# Nanobody Substitutions at the Surface of a Ribonuclease P Protein

The target is the ribonuclease P protein component from Peptostreptococcaceae.

Target sequence: MDFEMLKKDKEFKYLYSRGKSFANKKLVMYYTYTKSDVPKIGISVSKKVGKAITRNYLRRIIKENLRNRQDLKKNINMIIIVRVGADDLDYRSMGKSLSHLFNKCKLTVNNKGDE

Starting nanobody, numbered sequentially: QVQLQESGGGLVQPGGSLRLSCAASGFTFSILYSSWVRQAPGKGLEVVSDIRPDGRVIYYADSVRGRFTISRDNAKNTLYLQMNSLKPEDTAVYYCAKNVYLPGFGPDWYRGPGTQVTVSS

Predicted structure:
């Protein structure tokens, strides 16, 4: 799906303070609904997760997973935080972890139809 | 300037209980959430539990759910981990961690030196 990168400190602060949150073993997500039809996505990988190469890889596979799916609501801004101990994720296992967050938080298009 | 200090570790028999404490000081930036993280001998870091500044618990690891309870006391700036029904596999160094947001630099993570918990007969 198409999305923009979250860049402004004010936008990060809003999501952290006022957004909804959910976590699994590997990831933490903060999110909020918006009036826009273009999602803004922040990706956070602490230096404690690993070396710069590993952190850049984890950021890349999150972006690729989001680019390669079409079932997410468009009126959402989110921050994805990669936890310590999650440096073993690859493209497929990252996709599973992201899907777990999105399904639990009802952020897929089909979840609205089931309500 | 930022300091985190864990305490309350020790040697305990299986089935016993311990309460870990973490004192925090020197944080002048926003705390996103606080965590207990552990490292067992020869293993990587495992997140045990997370709590928001408002007291909402975000996460428990499946291995500790129902046995461990994270809490905080904002007046004392202290994070707690109550550990009940301890098992030998809970043996680890336990770290208190703060996930923070640094304006202009983004998110970061701080931890203390840790406290040893040993569960053995």
């Amino acid at each position: 799906m198409d999305f923009e990168m979250l860049k402004k400190d004010k936008e990060f602060k809003y999501l952290y303070s006022r957004g909804k949150s959910f976590a699994n073993k590997k990831l933490v997500m903060y999110y909020t609904y918006t009036k826009s039809d273009v999602p803004k996505i922040g990706i956070s990988v602490s230096k404690k997760v690993g070396k710069a190469i590993t952190r850049n890889y984890l950021r890349r596979i999150i972006k690729e997973n989001l680019r390669n799916r079409q079932d997410l609501k468009k009126n959402i801004n989110m921050i994805i935080i990669v936890r310590v101990g999650a440096d073993d994720l690859d493209y497929r296992s990252m996709g599973k972890s992201l899907s777990h967050l999105f399904n639990k938080c009802k952020l897929t298009v089909n979840n609205k139809g089931d309500e | 300037q930022v300091q985190l200090q864990e305490s309350g570790g020790g040697l305990v028999q299986p089935g016993g209980s311990l309460r870990l404490s973490c004192a925090a000081s020197g944080f002048t930036f926003s705390i996103l959430y606080s965590s207990w993280v552990r490292q067992a001998p020869g293993k990587g870091l495992e997140v045990v539990s997370d709590i928001r500044p408002d007291g909402r618990v975000i996460y428990y690891a499946d291995s500790v759910r129902g046995r461990f309870t994270i809490s905080r006391d904002n007046a004392k700036n202290t994070l707690y981990l109550q550990m009940n029904s301890l098992k030998p596999e809970d043996t680890a160094v336990y770290y208190c961690a703060k996930n923070v947001y640094l304006p202009g630099f983004g998110p970061d993570w701080y931890r203390g030196p840790g406290t040893q918990v040993t569960v053995s007969s």

Every structure and binding outcome described here is a computational prediction rather than a measurement.

## Loop contacts with the target's sheet and helix

The starting nanobody serves as the initial reference. Step 1 makes the substitution Y33R in its CDR1, where the tyrosine rests against the target's strand residues V28 and Y30. Affinity is expected to be greatly reduced, and the reference is kept. The variant has no reliable binding pose, so its contacts cannot be assigned, but a flexible, charged side chain is probably a poor replacement for a ring on this largely nonpolar patch.

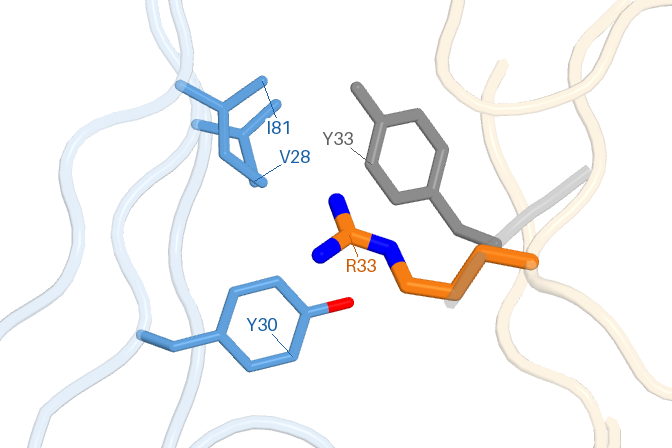
Y33R overlaid on the reference pose near target V28, Y30 and I81, with the old side chain in gray, the new one in orange and target residues in blue. Throughout, dashed lines are the polar contacts of just the one model drawn; only those that persist from model to model count as bonds in the text.

Step 2 introduces Y59H+G104N. The binder's Y59, in CDR2, lies along target A23, N24 and K25, while G104 in CDR3 forms a backbone hydrogen bond to target D9. The pair is expected to reduce affinity sharply and is dropped. No dependable complex emerges. Histidine may cover too little surface, or asparagine may strain a turn that suits glycine, but their effects cannot be separated.

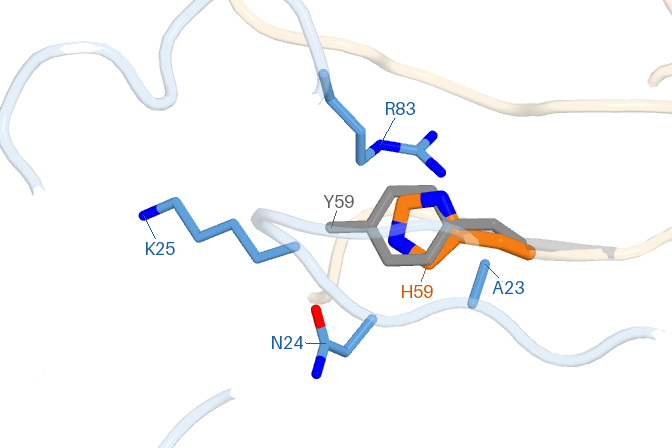
Y59H superimposed on the reference pose, beside target A23, N24, K25 and R83.

In step 3, R52A+Y101V replaces two long binder side chains. R52 hydrogen-bonds to target S21 and the backbone of Y16 and G19; Y101 hydrogen-bonds to target D9 and leans on F12 and Y16. A large reduction in affinity is expected, so neither substitution is retained. The nanobody's placement becomes uncertain, plausibly because neither alanine nor valine can supply those side-chain hydrogen bonds.

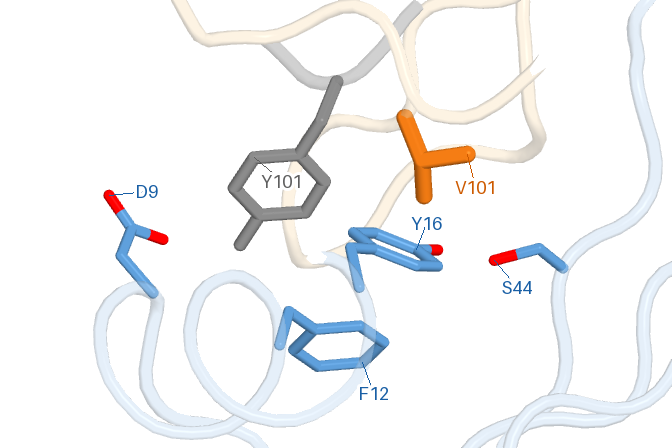
Y101V with target D9, F12, Y16 and S44.

Step 4 makes Y101L alone, changing the tyrosine that meets D9, F12 and Y16 on the target's helix. This is also expected to reduce affinity greatly, and the tyrosine stays. With no trustworthy pose, the reason must be inferred: leucine preserves hydrophobicity, so the site seems to need the aromatic ring, the hydroxyl that can reach D9, or both.

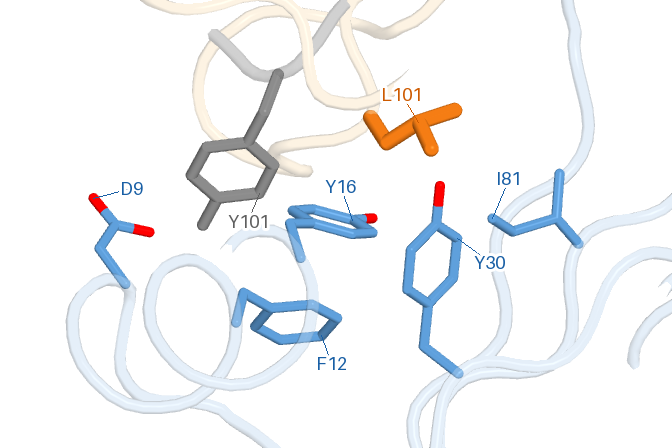
Y101L among target D9, F12, Y16, Y30 and I81.

Y59S+G104D, in step 5, returns to the binder tyrosine covering target A23 through K25 and the glycine bonded to target D9. Predicted affinity is severely reduced, leaving the reference in place. The binding geometry is unresolved. Serine gives up most of the ring's surface, and aspartate could be repelled by D9, although either change might account for the loss.

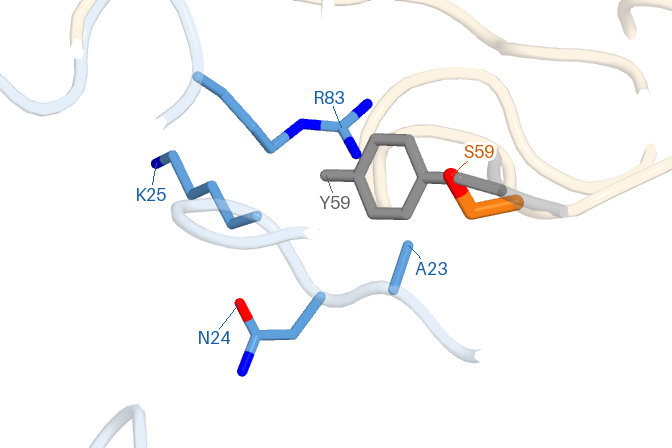
Y59S laid onto the reference pose, with target A23, N24, K25 and R83.

Step 6 tests Y33I+R52T, altering the binder's ring against target V28 and Y30 and its arginine bonded to target Y16, G19 and S21. The combination is expected to reduce affinity markedly and is set aside. No convincing arrangement of the two proteins is found. Both replacements are short and branched, and they may lack the breadth of tyrosine and the reach of arginine, respectively.

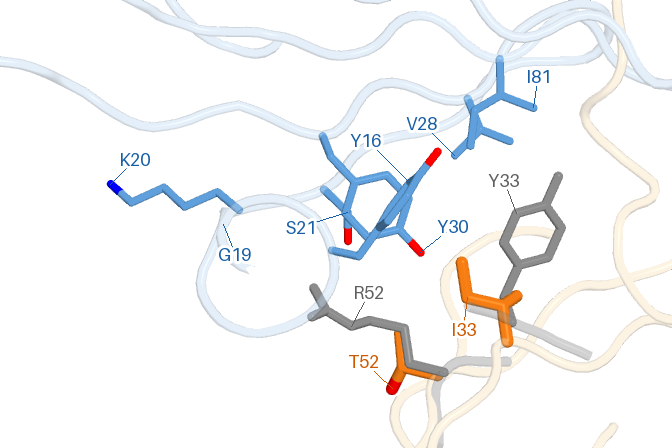
Y33I+R52T overlaid on the reference pose, near target Y16, G19, S21, V28 and Y30.

## CDR3 and the neighboring loops

Step 7 makes F105G, removing a CDR3 phenylalanine that has no persistent contact with the target. The substitution is expected to enhance affinity, and this variant becomes the reference. Glycine makes no persistent contact either, so direct interactions do not explain the gain. One possibility is that a smaller, more flexible residue lets the loop settle more easily.

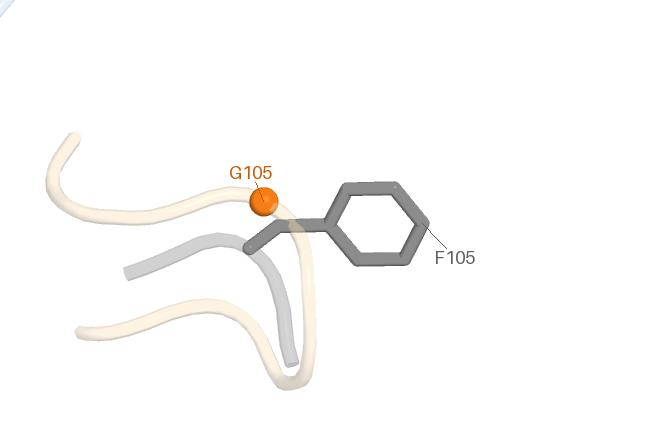
F105G in the binder, with no target residue near enough to be shown.

On this background, step 8 introduces R52Y where the binder's arginine hydrogen-bonds to target S21 and the backbone of G19. Affinity is expected to be much reduced, so arginine is retained. The variant cannot be positioned reliably. Because position 52 changes alone here, the result points to arginine itself, whose long arm and multiple hydrogen-bond donors probably suit backbone carbonyls better than a rigid phenol does.

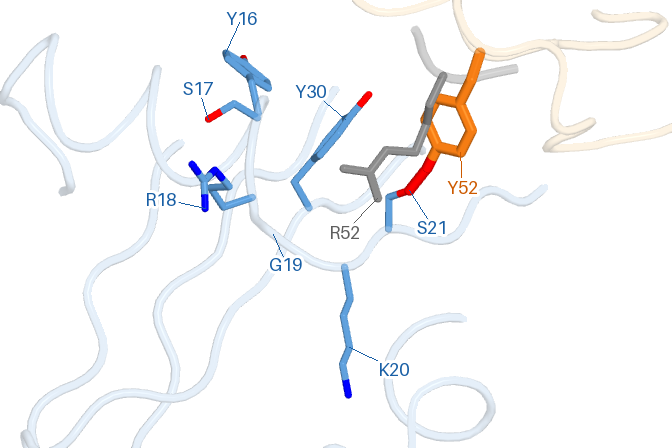
R52Y beside target Y16 through S21 and Y30.

Step 9 concerns W109D in CDR3. The tryptophan lies against target K48 and V84, and its backbone hydrogen-bonds to K48. Expected affinity is essentially unchanged, and the reference keeps tryptophan. Aspartate preserves both interactions with K48, loses V84 and adds a hydrogen bond to target S46. That bond, together with a negative charge near lysine, may compensate for the lost nonpolar surface.

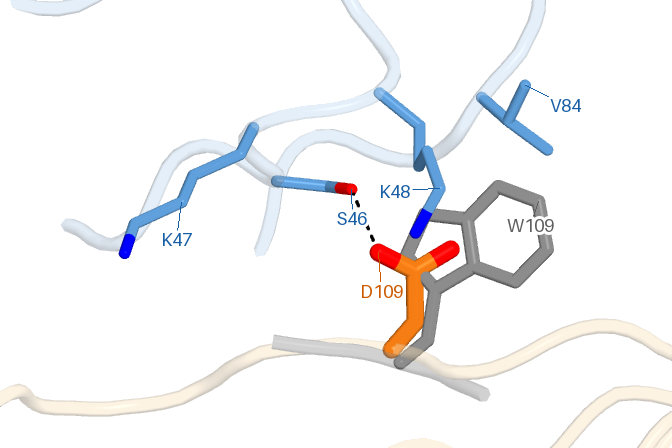
W109D with target S46, K47, K48 and V84.

Step 10 applies L32Y+Y101M. The binder's L32, in CDR1, touches target Y16 and makes a backbone hydrogen bond to target Y30, while Y101 engages target D9, F12 and Y16. Together the substitutions are expected to reduce affinity steeply, and both are discarded. The resulting pose is too uncertain to interpret. Methionine, like leucine at 101, lacks the ring and hydroxyl, and tyrosine at 32 may add crowding around Y16.

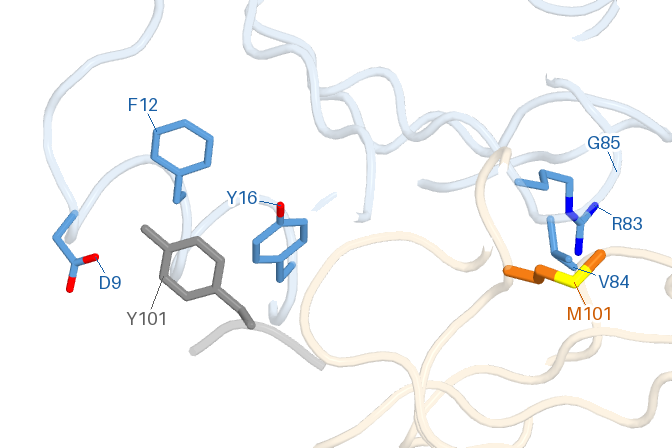
Y101M superimposed on the reference pose, with target D9, F12, Y16, R83, V84 and G85.

In step 11, D108Q neutralizes a CDR3 aspartate that forms a salt bridge with target K48. The substitution is expected to leave affinity about the same and is not carried forward. Glutamine finds no lasting partner, and the backbone hydrogen bond from binder W109 to K48 also disappears. These interactions seem to contribute little net stability, perhaps because water competes well for the same groups.

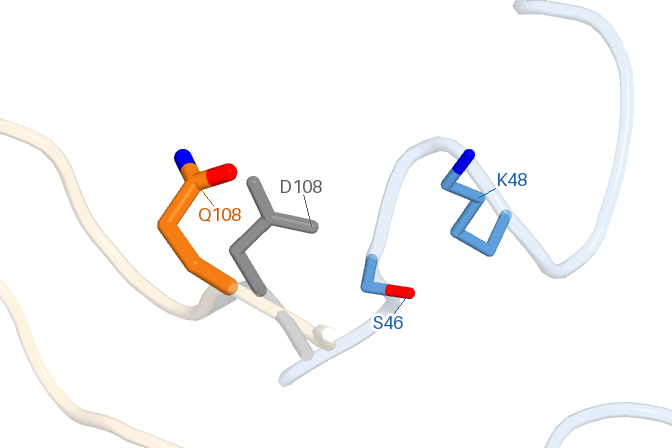
D108Q near target S46 and K48.

Step 12 makes R52Q+I58M within CDR2. The arginine bonds to target G19 and S21, and the isoleucine sits against target F22 and A23. A strong reduction in affinity is expected, and the reference stands. No well-defined pose is available. Glutamine can donate hydrogen bonds but is shorter and uncharged, so the result fits a need for arginine, although methionine may share responsibility.

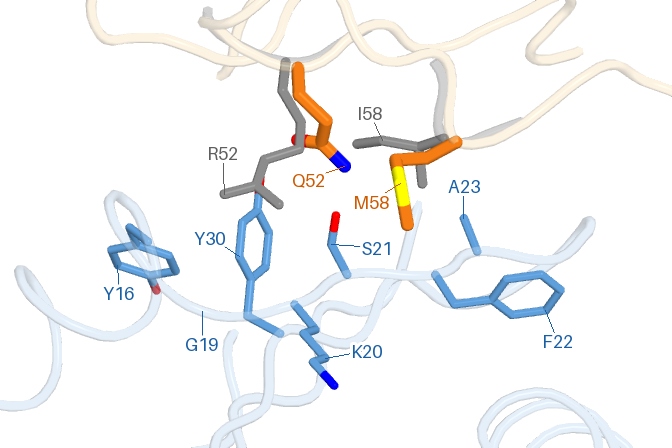
R52Q+I58M laid onto the reference pose, near target Y16, G19, S21, F22 and A23.

## CDR1 beside the target's helix

Step 13 enlarges the binder's leucine with L32W, at the position that contacts target Y16 and bonds through its backbone to target Y30. This is expected to reduce affinity greatly, and leucine remains. The complex is no longer predicted with any certainty. A space too tight for a large aromatic ring would explain this result and would also fit the earlier variant containing L32Y.

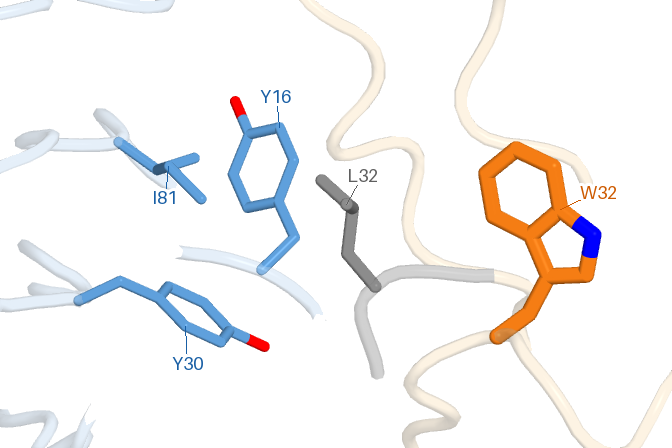
L32W overlaid on the reference pose, with target Y16, Y30 and I81.

Step 14 makes S30I at a nearby binder serine that has no stable contact with the target. Affinity is expected to be greatly enhanced, and S30I joins F105G in the reference. Isoleucine now rests against K13 on the target's helix, and binder P107 gains a contact with target S46. Lysine carries its charge at the end of a hydrocarbon chain, which probably gives isoleucine a nonpolar surface that serine could not use.

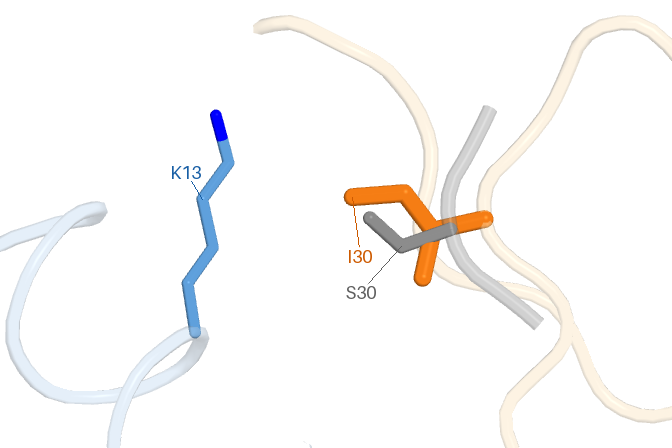
S30I next to target K13.

## The target surface from S44 to K48

Step 15 combines F29Q+P107V. The binder's F29, in CDR1, has no consistent target partner, whereas P107 in CDR3 lies against target S44 and S46. The pair is expected to enhance affinity, and both substitutions enter the reference. Glutamine likewise has no regular contact, and valine keeps the partners of proline. Nearby, the backbone of binder G105 gains a hydrogen bond to S44, and that of G104 recovers the bond to target D9 seen in the starting design. Releasing proline's constraint may let the loop align these groups, but the benefit cannot be assigned to either substitution alone.

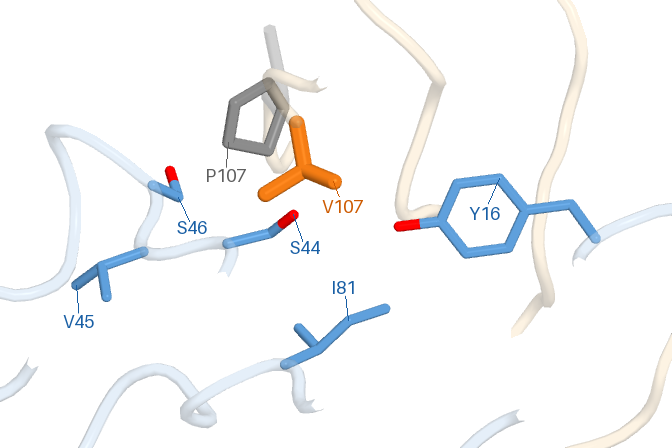
P107V with target Y16, S44, V45, S46 and I81.

Step 16 introduces W109S at the binder tryptophan that covers target K48 and V84 and bonds to K48 through its backbone. Reduced affinity is expected, so tryptophan is kept. Serine maintains the backbone bond but loses the packing against both residues. Unlike aspartate, it gains no bond to target S46 and offers no charge to complement the lysine, which may explain why the two small replacements fare differently.

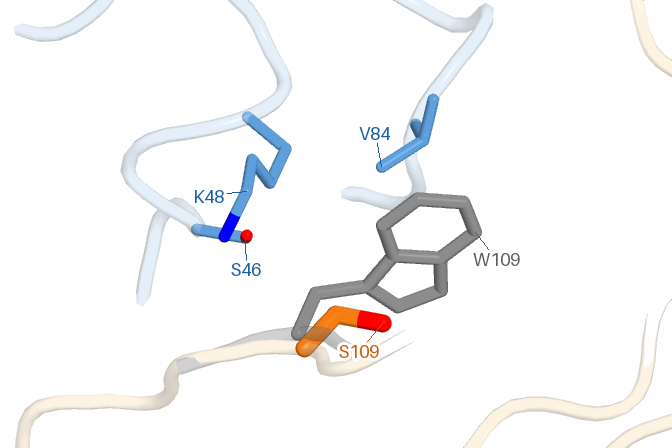
W109S beside target S46, K48 and V84.

## The interface as a whole

The best design of the series carries F29Q+S30I+F105G+P107V. Its interface is confidently modelled, and the substitutions together are expected to enhance affinity greatly over the starting nanobody.

Final sequence: QVQLQESGGGLVQPGGSLRLSCAASGFTQIILYSSWVRQAPGKGLEVVSDIRPDGRVIYYADSVRGRFTISRDNAKNTLYLQMNSLKPEDTAVYYCAKNVYLPGGGVDWYRGPGTQVTVSS

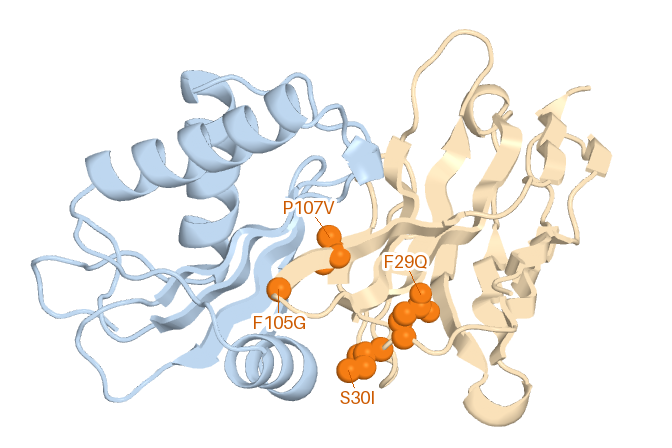
The whole final complex, with the target in pale blue, the binder in pale orange and side chains that differ from the start as orange spheres.

The predictions favor a binder that spans the target's helix and adjoining strands. Single substitutions give the clearest support for four binder residues: Y33, a ring over target V28 and Y30; R52, a long hydrogen-bond donor for target S21 and the nearby backbone; Y101, a ring and hydroxyl for target F12, Y16 and D9; and L32, a moderately sized aliphatic residue against target Y16. A hydrophobic isoleucine at binder position 30 extends this surface to target K13.

In CDR3, the predictions favor glycine over phenylalanine at 105, and valine at 107, the latter tested only alongside Q29. Position 109 accepts either tryptophan's broad packing or aspartate's polar interactions, while the salt bridge from 108 appears dispensable. Binder I58, Y59 and G104 are sensible to preserve, although they are changed only in pairs. Framework residues V47 and D50 meet target R83 through packing and a salt bridge, respectively, but their importance is untested.

The changes to avoid, on this computed evidence, are arginine at 33, a bulky aromatic at 32, replacement of R52, nonaromatic residues at 101 and serine at 109.